The target is a DUF4219 domain-containing protein from Puccinia triticina.

Target sequence: MAGTRQTPAAASSSATASSTTATSEERDLFKCPTFDEKNFPIWQRKVKTYLAVKSLMKCIEEPLTPNASEQTKLEYVQAAAIISGHIKDDIYNHIIMDENFNDAFALWKELKGE

Starting minibinder sequence: NDEEDEEEDANLARNVRIAAENAAFVLKVAPGDPELMMQVLAPFAPSIERYIRRQAKKAAKQQ

The two are predicted to dock like this:
């Protein structure tokens, strides 16, 4: 209990301040940059790399067909969730709709078309 | 405050519904994959927490 003057978690580590800010604004699963309009080329490349690691690149390259298997639809849902986790809340609320929340291709196209 | 809360509540409710639909789909197709469940829900966690907190606050005010 030494260092009692800095009782609020300051006794733990210097990463606490970064962790606090990162927790609020880094809702990203892997700390990729959050999409905003000025970092789009970098954001796009990093999100694509993440999708490729998960073997989900097809979900942003090919449209989801209405008769796709449930397993395929789940892959599109997973990819859509990954993409959604890398969007600022303000942008997310504008972009996410009933038509695209479970369809990574539609969501990605909306983000690119801006 | 109440103006902002009402629009925020609508956005939160939609996001909770989306999370629930995605979670139900994961349970249907891949029930033994908790990491996938976590990944699908993670983007909505702040919205779910805020929605629940707001509903608890409303319930407390009724008393």
């Amino acid at each position: 209990m030494a260092g009692t003057r800095q009782t609020p978690a300051a006794a733990s580590s210097s990463a606490t301040a970064s962790s606090t800010t990162a927790t609020s604004e880094e809702r990203d699963l892997f700390k990729c940059p959050t999409f905003d309009e000025k970092n789009f080329p970098i954001w796009q490349r990093k999100v694509k790399t993440y999708l490729a690691v998960k073997s989900l690149m097809k979900c942003i390259e090919e449209p989801l067909t209405p008769n796709a298997s449930e397993q395929t639809k789940l892959e599109y849902v997973q990819a859509a969730a990954i993409i959604s986790g890398h969007i600022k809340d303000d942008i997310y609320n504008h972009i996410i709709m009933d038509e695209n929340f479970n369809d990574a291709f539609a969501l990605w196209k909306e983000l690119k078309g801006e | 405050n109440d103006e902002e809360d009402e629009e925020e509540d609508a956005n939160l409710a939609r996001n909770v519904r989306i999370a629930a639909e995605n979670a139900a789909f994961v349970l249907k197709v891949a029930p033994g994959d908790p990491e996938l469940m976590m990944q699908v829900l993670a983007p909505f966690a702040p919205s779910i927490e805020r929605y629940i907190r707001r509903q608890a606050k409303k319930a407390a005010k009724q008393q």

All structures and binding effects described here come from prediction rather than measurement.

What happens if the binder changes from I to H at position 18 and F to Y at position 44?

Result: The mutant is a better predicted binder and becomes the parent. On the binder's first helix, H18 keeps the isoleucine's contact with target F101, reaches M97 and hydrogen bonds to D98. On the second helix, Y44 only grazes target Y92 and F101, whereas the phenylalanine rested against Y92. A polar ring plausibly suits a site with both aromatic and acidic neighbors, though neither change is tested alone.

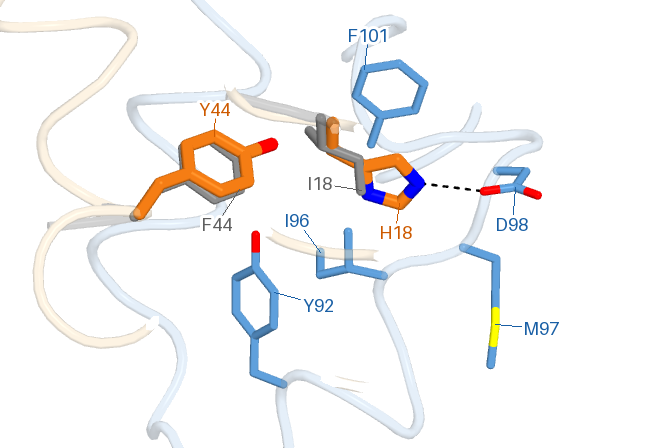
I to H at position 18 and F to Y at position 44 near target Y92, M97, D98 and F101, with old side chains gray, new ones orange and target residues blue. Here and below, any dashes link polar atoms that lie close in one sampled model; a bond that most other predictions lack is treated as absent in the text.

How about R to M at position 14, with Y to F at position 44?

Result: Computed binding goes down, so the parent stays. Binder R14 hydrogen bonds to the backbone of target N93, while methionine, whose side chain has no donor, merely brushes I96 and D98. Binder F44 finds no lasting partner, and N11 loses touch with target N93.

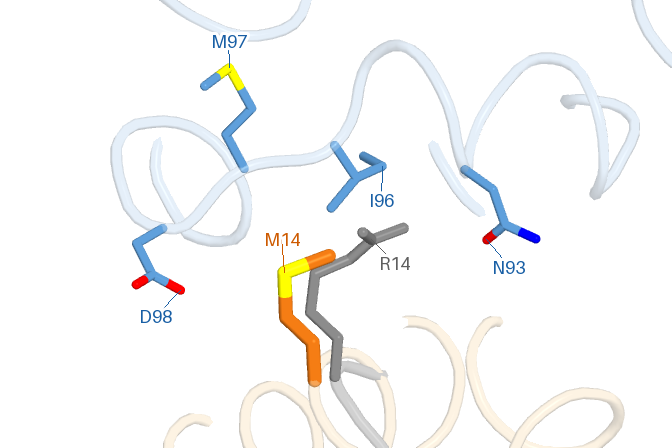
R to M at position 14, beside target N93, I96, M97 and D98.

What follows from V to A at both positions 29 and 40?

Result: The pair is expected to hurt and is dropped. Binder V29 touches target E70 and L74, but alanine reaches only L74. Binder V40 rests against target V77, whereas A40 just skims A81. The shorter side chains probably leave this part of the interface underfilled.

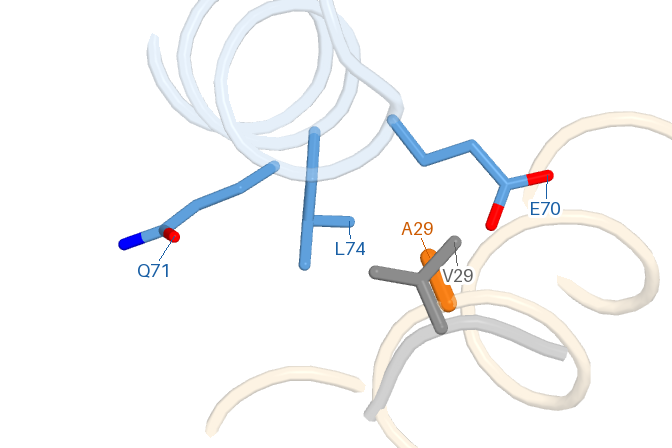
V to A at position 29, with target E70, Q71 and L74.

On the second helix, what do Q to F at position 39 and P to V at position 43 do?

Result: They are computed to be unfavorable, and the parent stands. Binder F39 keeps contact with target I82 and adds A81, but cannot make the glutamine's hydrogen bond to Q78. Binder V43 adds target G85 to the proline's A81 and S84, while binder V40 leaves target V77. The added nonpolar surface apparently does not repay these losses.

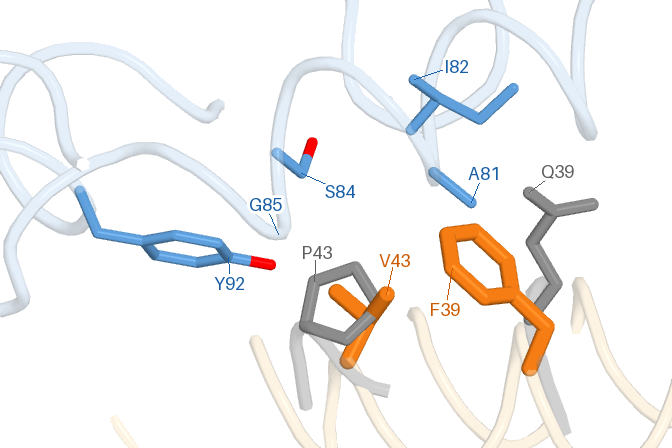
Q to F at position 39 and P to V at position 43 near target A81, I82, S84 and G85, with the parent overlaid on the mutant's pose.

Would N to F at position 15 and F to H at position 25 help or hurt?

Result: This mutant is a poorer predicted binder and is set aside. Binder F15 lies against target Y92 and N93 without the asparagine's hydrogen bond to N93. Binder H25 gains hydrogen bonds to target E70 but gives up the phenylalanine's contact with V77, and binder K28 loses its salt bridge to E70. New polar contacts may thus come at the expense of existing ones.

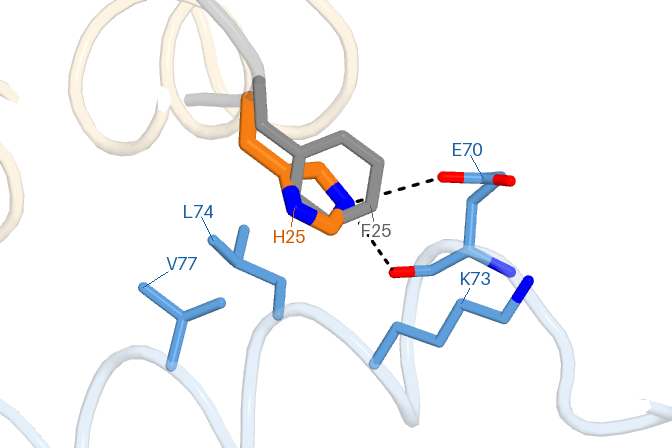
F to H at position 25, among target E70, K73, L74 and V77.

What of R to F at position 14, V to Y at position 26 and P to I at position 43?

Result: Computed binding goes down sharply, and none is kept. In the parent, these positions meet target N93, L74 and the A81 and S84 patch, respectively. The mutant cannot be placed reliably on the target, so contacts cannot explain the loss.

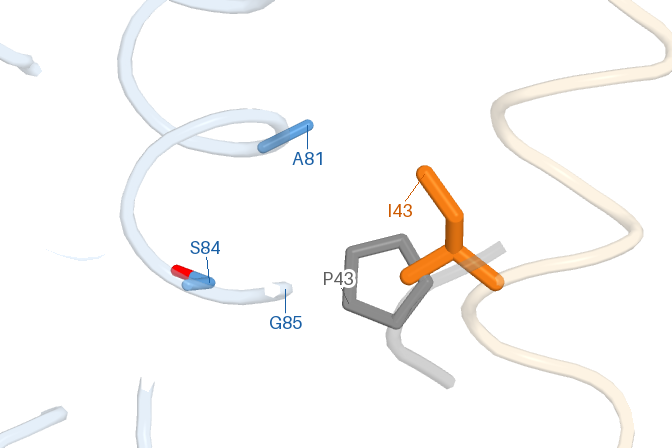
P to I at position 43 near target A81, S84 and G85, with the mutant overlaid on the parent's pose.

How does the binder respond to N to I at position 11 and F to L at position 25?

Result: Predicted binding is about the same, and the parent remains. Binder I11 touches target N93 as the asparagine did. Binder L25 holds target K73 and L74 but no longer reaches E70 or V77. Gains elsewhere may compensate, including a hydrogen bond from binder Y44 to target Y92.

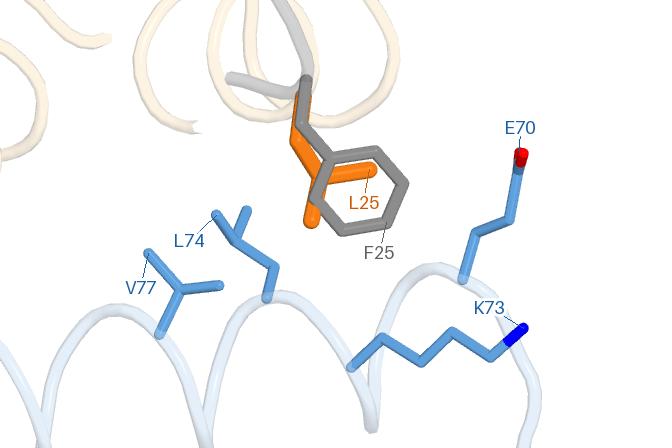
F to L at position 25, facing target E70, K73, L74 and V77.

What should we expect from R to L at position 14 and V to H at position 26?

Result: The pair is computed to be strongly unfavorable and is discarded. It replaces the arginine bonded to target N93 and puts a larger, polar ring where valine met target L74. Either could matter, but the modelled complex is too uncertain to show new contacts.

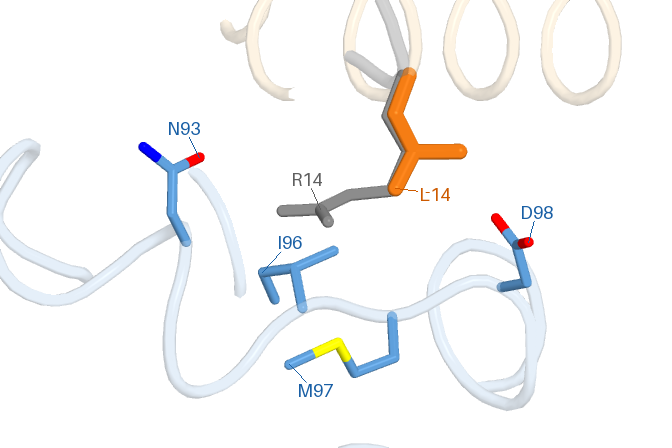
R to L at position 14 near target N93, I96, M97 and D98, with the mutant overlaid on the parent's pose.

And V to S at both positions 26 and 40?

Result: The mutant is a much poorer predicted binder, so the parent stays. These binder valines cover target L74 and V77, and small, polar serines are probably ill suited to that hydrophobic surface. No dependable placement of the mutant is available to check this inference.

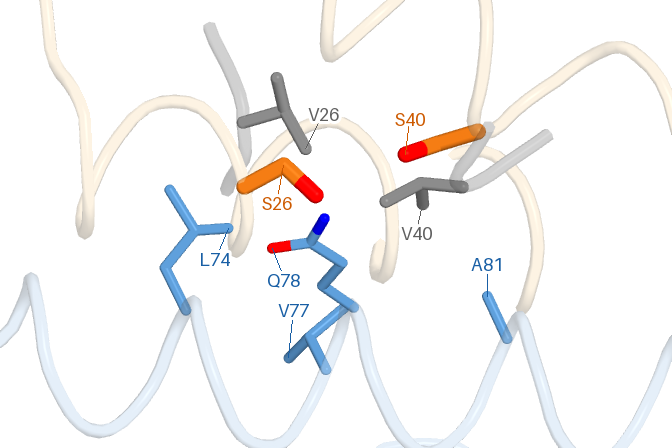
V to S at positions 26 and 40 near target L74, V77, Q78 and A81, with the mutant overlaid on the parent's pose.

Where do N to H at position 11 and P to H at position 43 lead?

Result: Computed binding goes up, and this mutant becomes the parent. Binder H43 keeps the proline's contacts with target A81 and S84, extends to G85 and Y92, and hydrogen bonds to Y92. Binder H11 gains a hydrogen bond to target N93 as binder N15 loses its own. Since that looks like a trade, the longer reach of H43 is a plausible contributor, though it is not isolated.

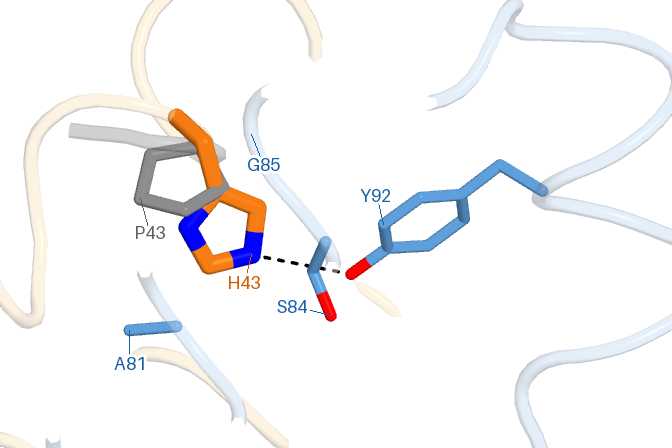
P to H at position 43, alongside target A81, S84, G85 and Y92.

What comes of H to N at position 11, F to L at position 25 and Q to E at position 39?

Result: The combination is expected to help, and all three changes pass into the new parent. Binder E39 keeps the glutamine's hydrogen bonds to target Y50 and Q78 and its contact with I82, while adding a salt bridge to K54. A complementary charge on a similar shape may explain the gain, though the changes act together. Binder L25 again touches only target K73 and L74. Binder N11 lacks the histidine's hydrogen bond to target N93, but N15 regains one and R14 shifts its bond from that residue's backbone to its side chain. Binder H43 still touches target Y92, now without a hydrogen bond.

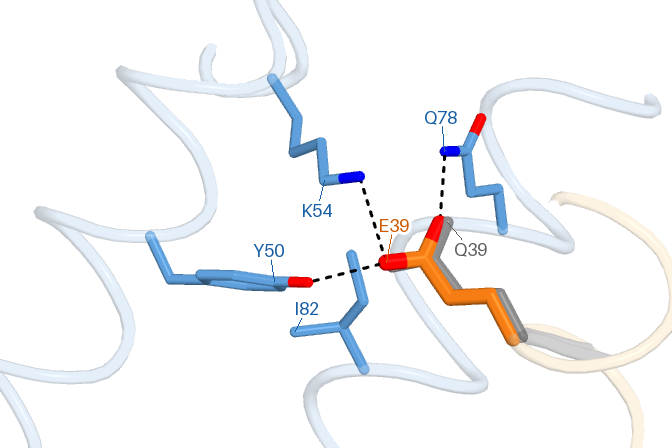
Q to E at position 39, with target Y50, K54, Q78 and I82.

How do H to M at position 18, E to H at position 39 and Y to L at position 44 fare?

Result: They are expected to hurt badly and are not kept. The mutant has no trustworthy bound arrangement to inspect. Removing the binder side chains that hydrogen bond to target D98 and pair with the charge of target K54 is a reasonable guess at the cause.

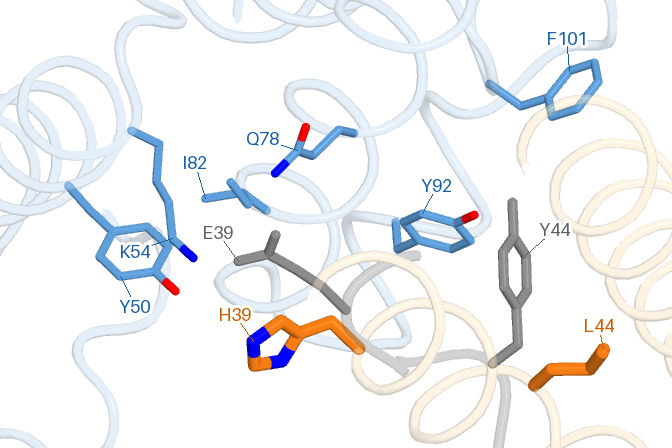
E to H at position 39 and Y to L at position 44 near target Y50, K54, Q78, Y92 and F101, with the mutant overlaid on the parent's pose.

What about H to Y at position 18, together with H to A at position 43?

Result: Computed binding goes down steeply, leaving the parent in place. Binder Y18 still hydrogen bonds to target D98 and touches F101, and it adds I96 and M97. Binder A43, however, falls short of target G85 and Y92, while binder V40 slips from target V77 to A81. Lost coverage along the second helix may matter, but the contacts do not clearly explain so large a drop.

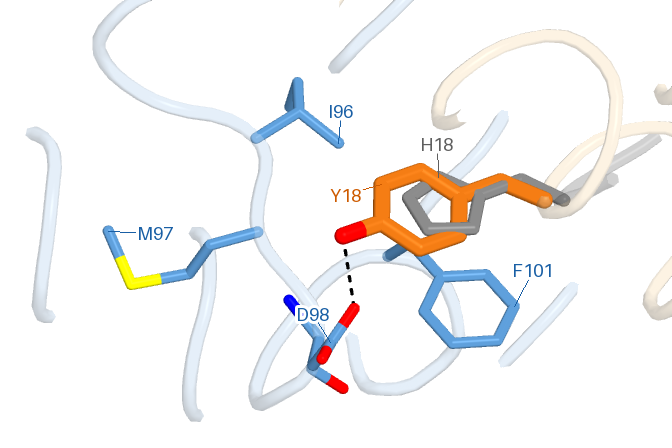
H to Y at position 18, beside target I96, M97, D98 and F101.

What is the effect of R to W at position 14 and L to Y at position 25?

Result: This is a far poorer predicted binder, and it is dropped. Binder W14 spreads over target Y92, N93, M97 and D98 but lacks the arginine's hydrogen bond, and binder Y25 adds target V77. Meanwhile, binder E39 loses its hydrogen bond to target Y50 and its contact with I82. The bulky rings may shift the binder enough to disturb the other helix.

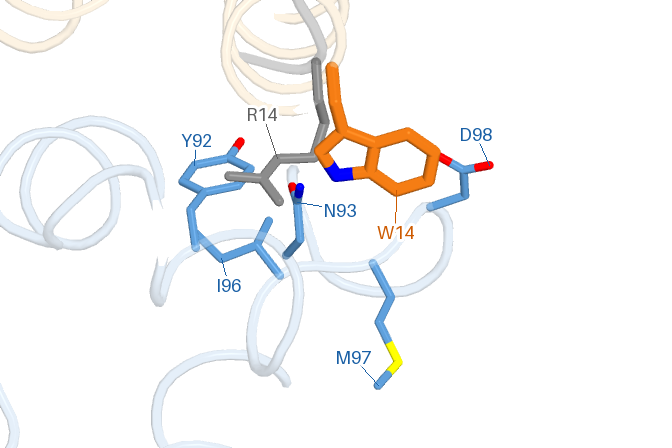
R to W at position 14 near target Y92, N93, I96, M97 and D98, with the parent overlaid on the mutant's pose.

Which way do N to I at position 22 and Y to H at position 44 move the prediction?

Result: They are computed to be highly unfavorable, and the parent is retained. Binder I22 touches target V77 and F101 just as asparagine did, and binder H44 hydrogen bonds to target Y92, which the tyrosine only grazed. These local contacts do not explain the loss. Farther off, binder R14 and N15 both lose their hydrogen bonds to target N93, which may contribute.

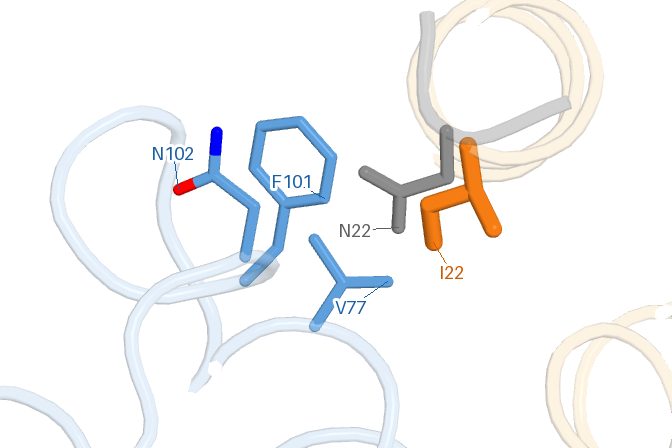
N to I at position 22, with target V77, F101 and N102.

What happens with H to F at position 18, H to P at position 43 and Y to F at position 44?

Result: The set is expected to hurt and is not adopted. Binder F18 touches target I96, M97, D98 and F101 but cannot make the histidine's hydrogen bond. Binder P43 gives up side-chain contact with target G85 and Y92, although its backbone hydrogen bonds to Y92 and binder F44 leans on that ring. Binder R14 also loses its hold on target N93 and I96. The lost polar contacts may outweigh the added packing.

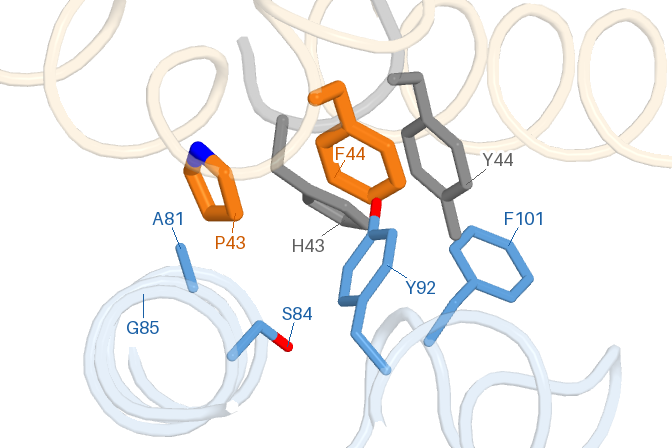
H to P at position 43 and Y to F at position 44, near target A81, S84, G85, Y92 and F101.

The best design overall is the standing parent, a far better predicted binder than the start. It carries I to H at position 18, F to L at position 25, Q to E at position 39, P to H at position 43 and F to Y at position 44, and its interface is modelled with confidence.

Final sequence: NDEEDEEEDANLARNVRHAAENAALVLKVAPGDPELMMEVLAHYAPSIERYIRRQAKKAAKQQ

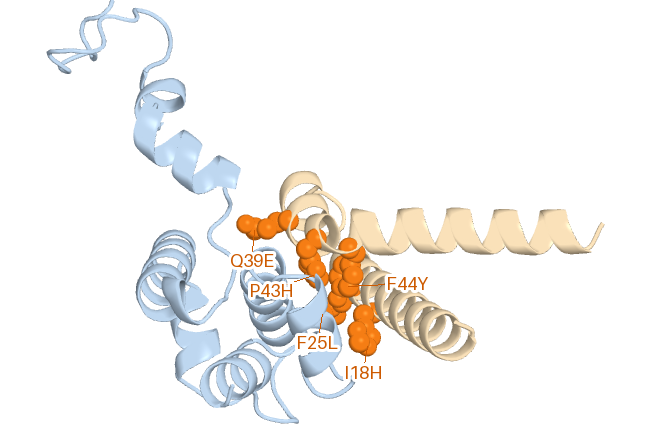
The whole final complex, with the target pale blue, the binder pale orange and side chains that differ from the start as orange spheres.

What does this target want from a binder? Because every mutant combines changes, preferences at single positions are inferences. The predictions favor a hydrophobic center, with binder L25, V26, V29, L36 and V40 covering target L74 and V77. Position 25 appears to accept phenylalanine as well as leucine.

Around that center, they favor matched polar groups. On the first helix, binder R14 and N15 hydrogen bond to target N93, and binder H18 bonds to target D98 while touching F101. On the second, an acidic binder E39 meets target Y50, K54 and Q78, and binder H43 spans target A81, S84, G85 and Y92. Salt bridges from binder R17, K28 and R50 to target D98, E70 and D89 complete the interface, though these binder positions are never varied. Tyrosine is the favored choice at position 44, for reasons its light contacts do not reveal.

The predictions argue against shrinking the central valines, placing polar or bulky residues at position 26, and trading the hydrogen-bonding side chains at positions 14, 15, 18 and 39 for hydrophobic bulk, even when the replacement touches more of the target.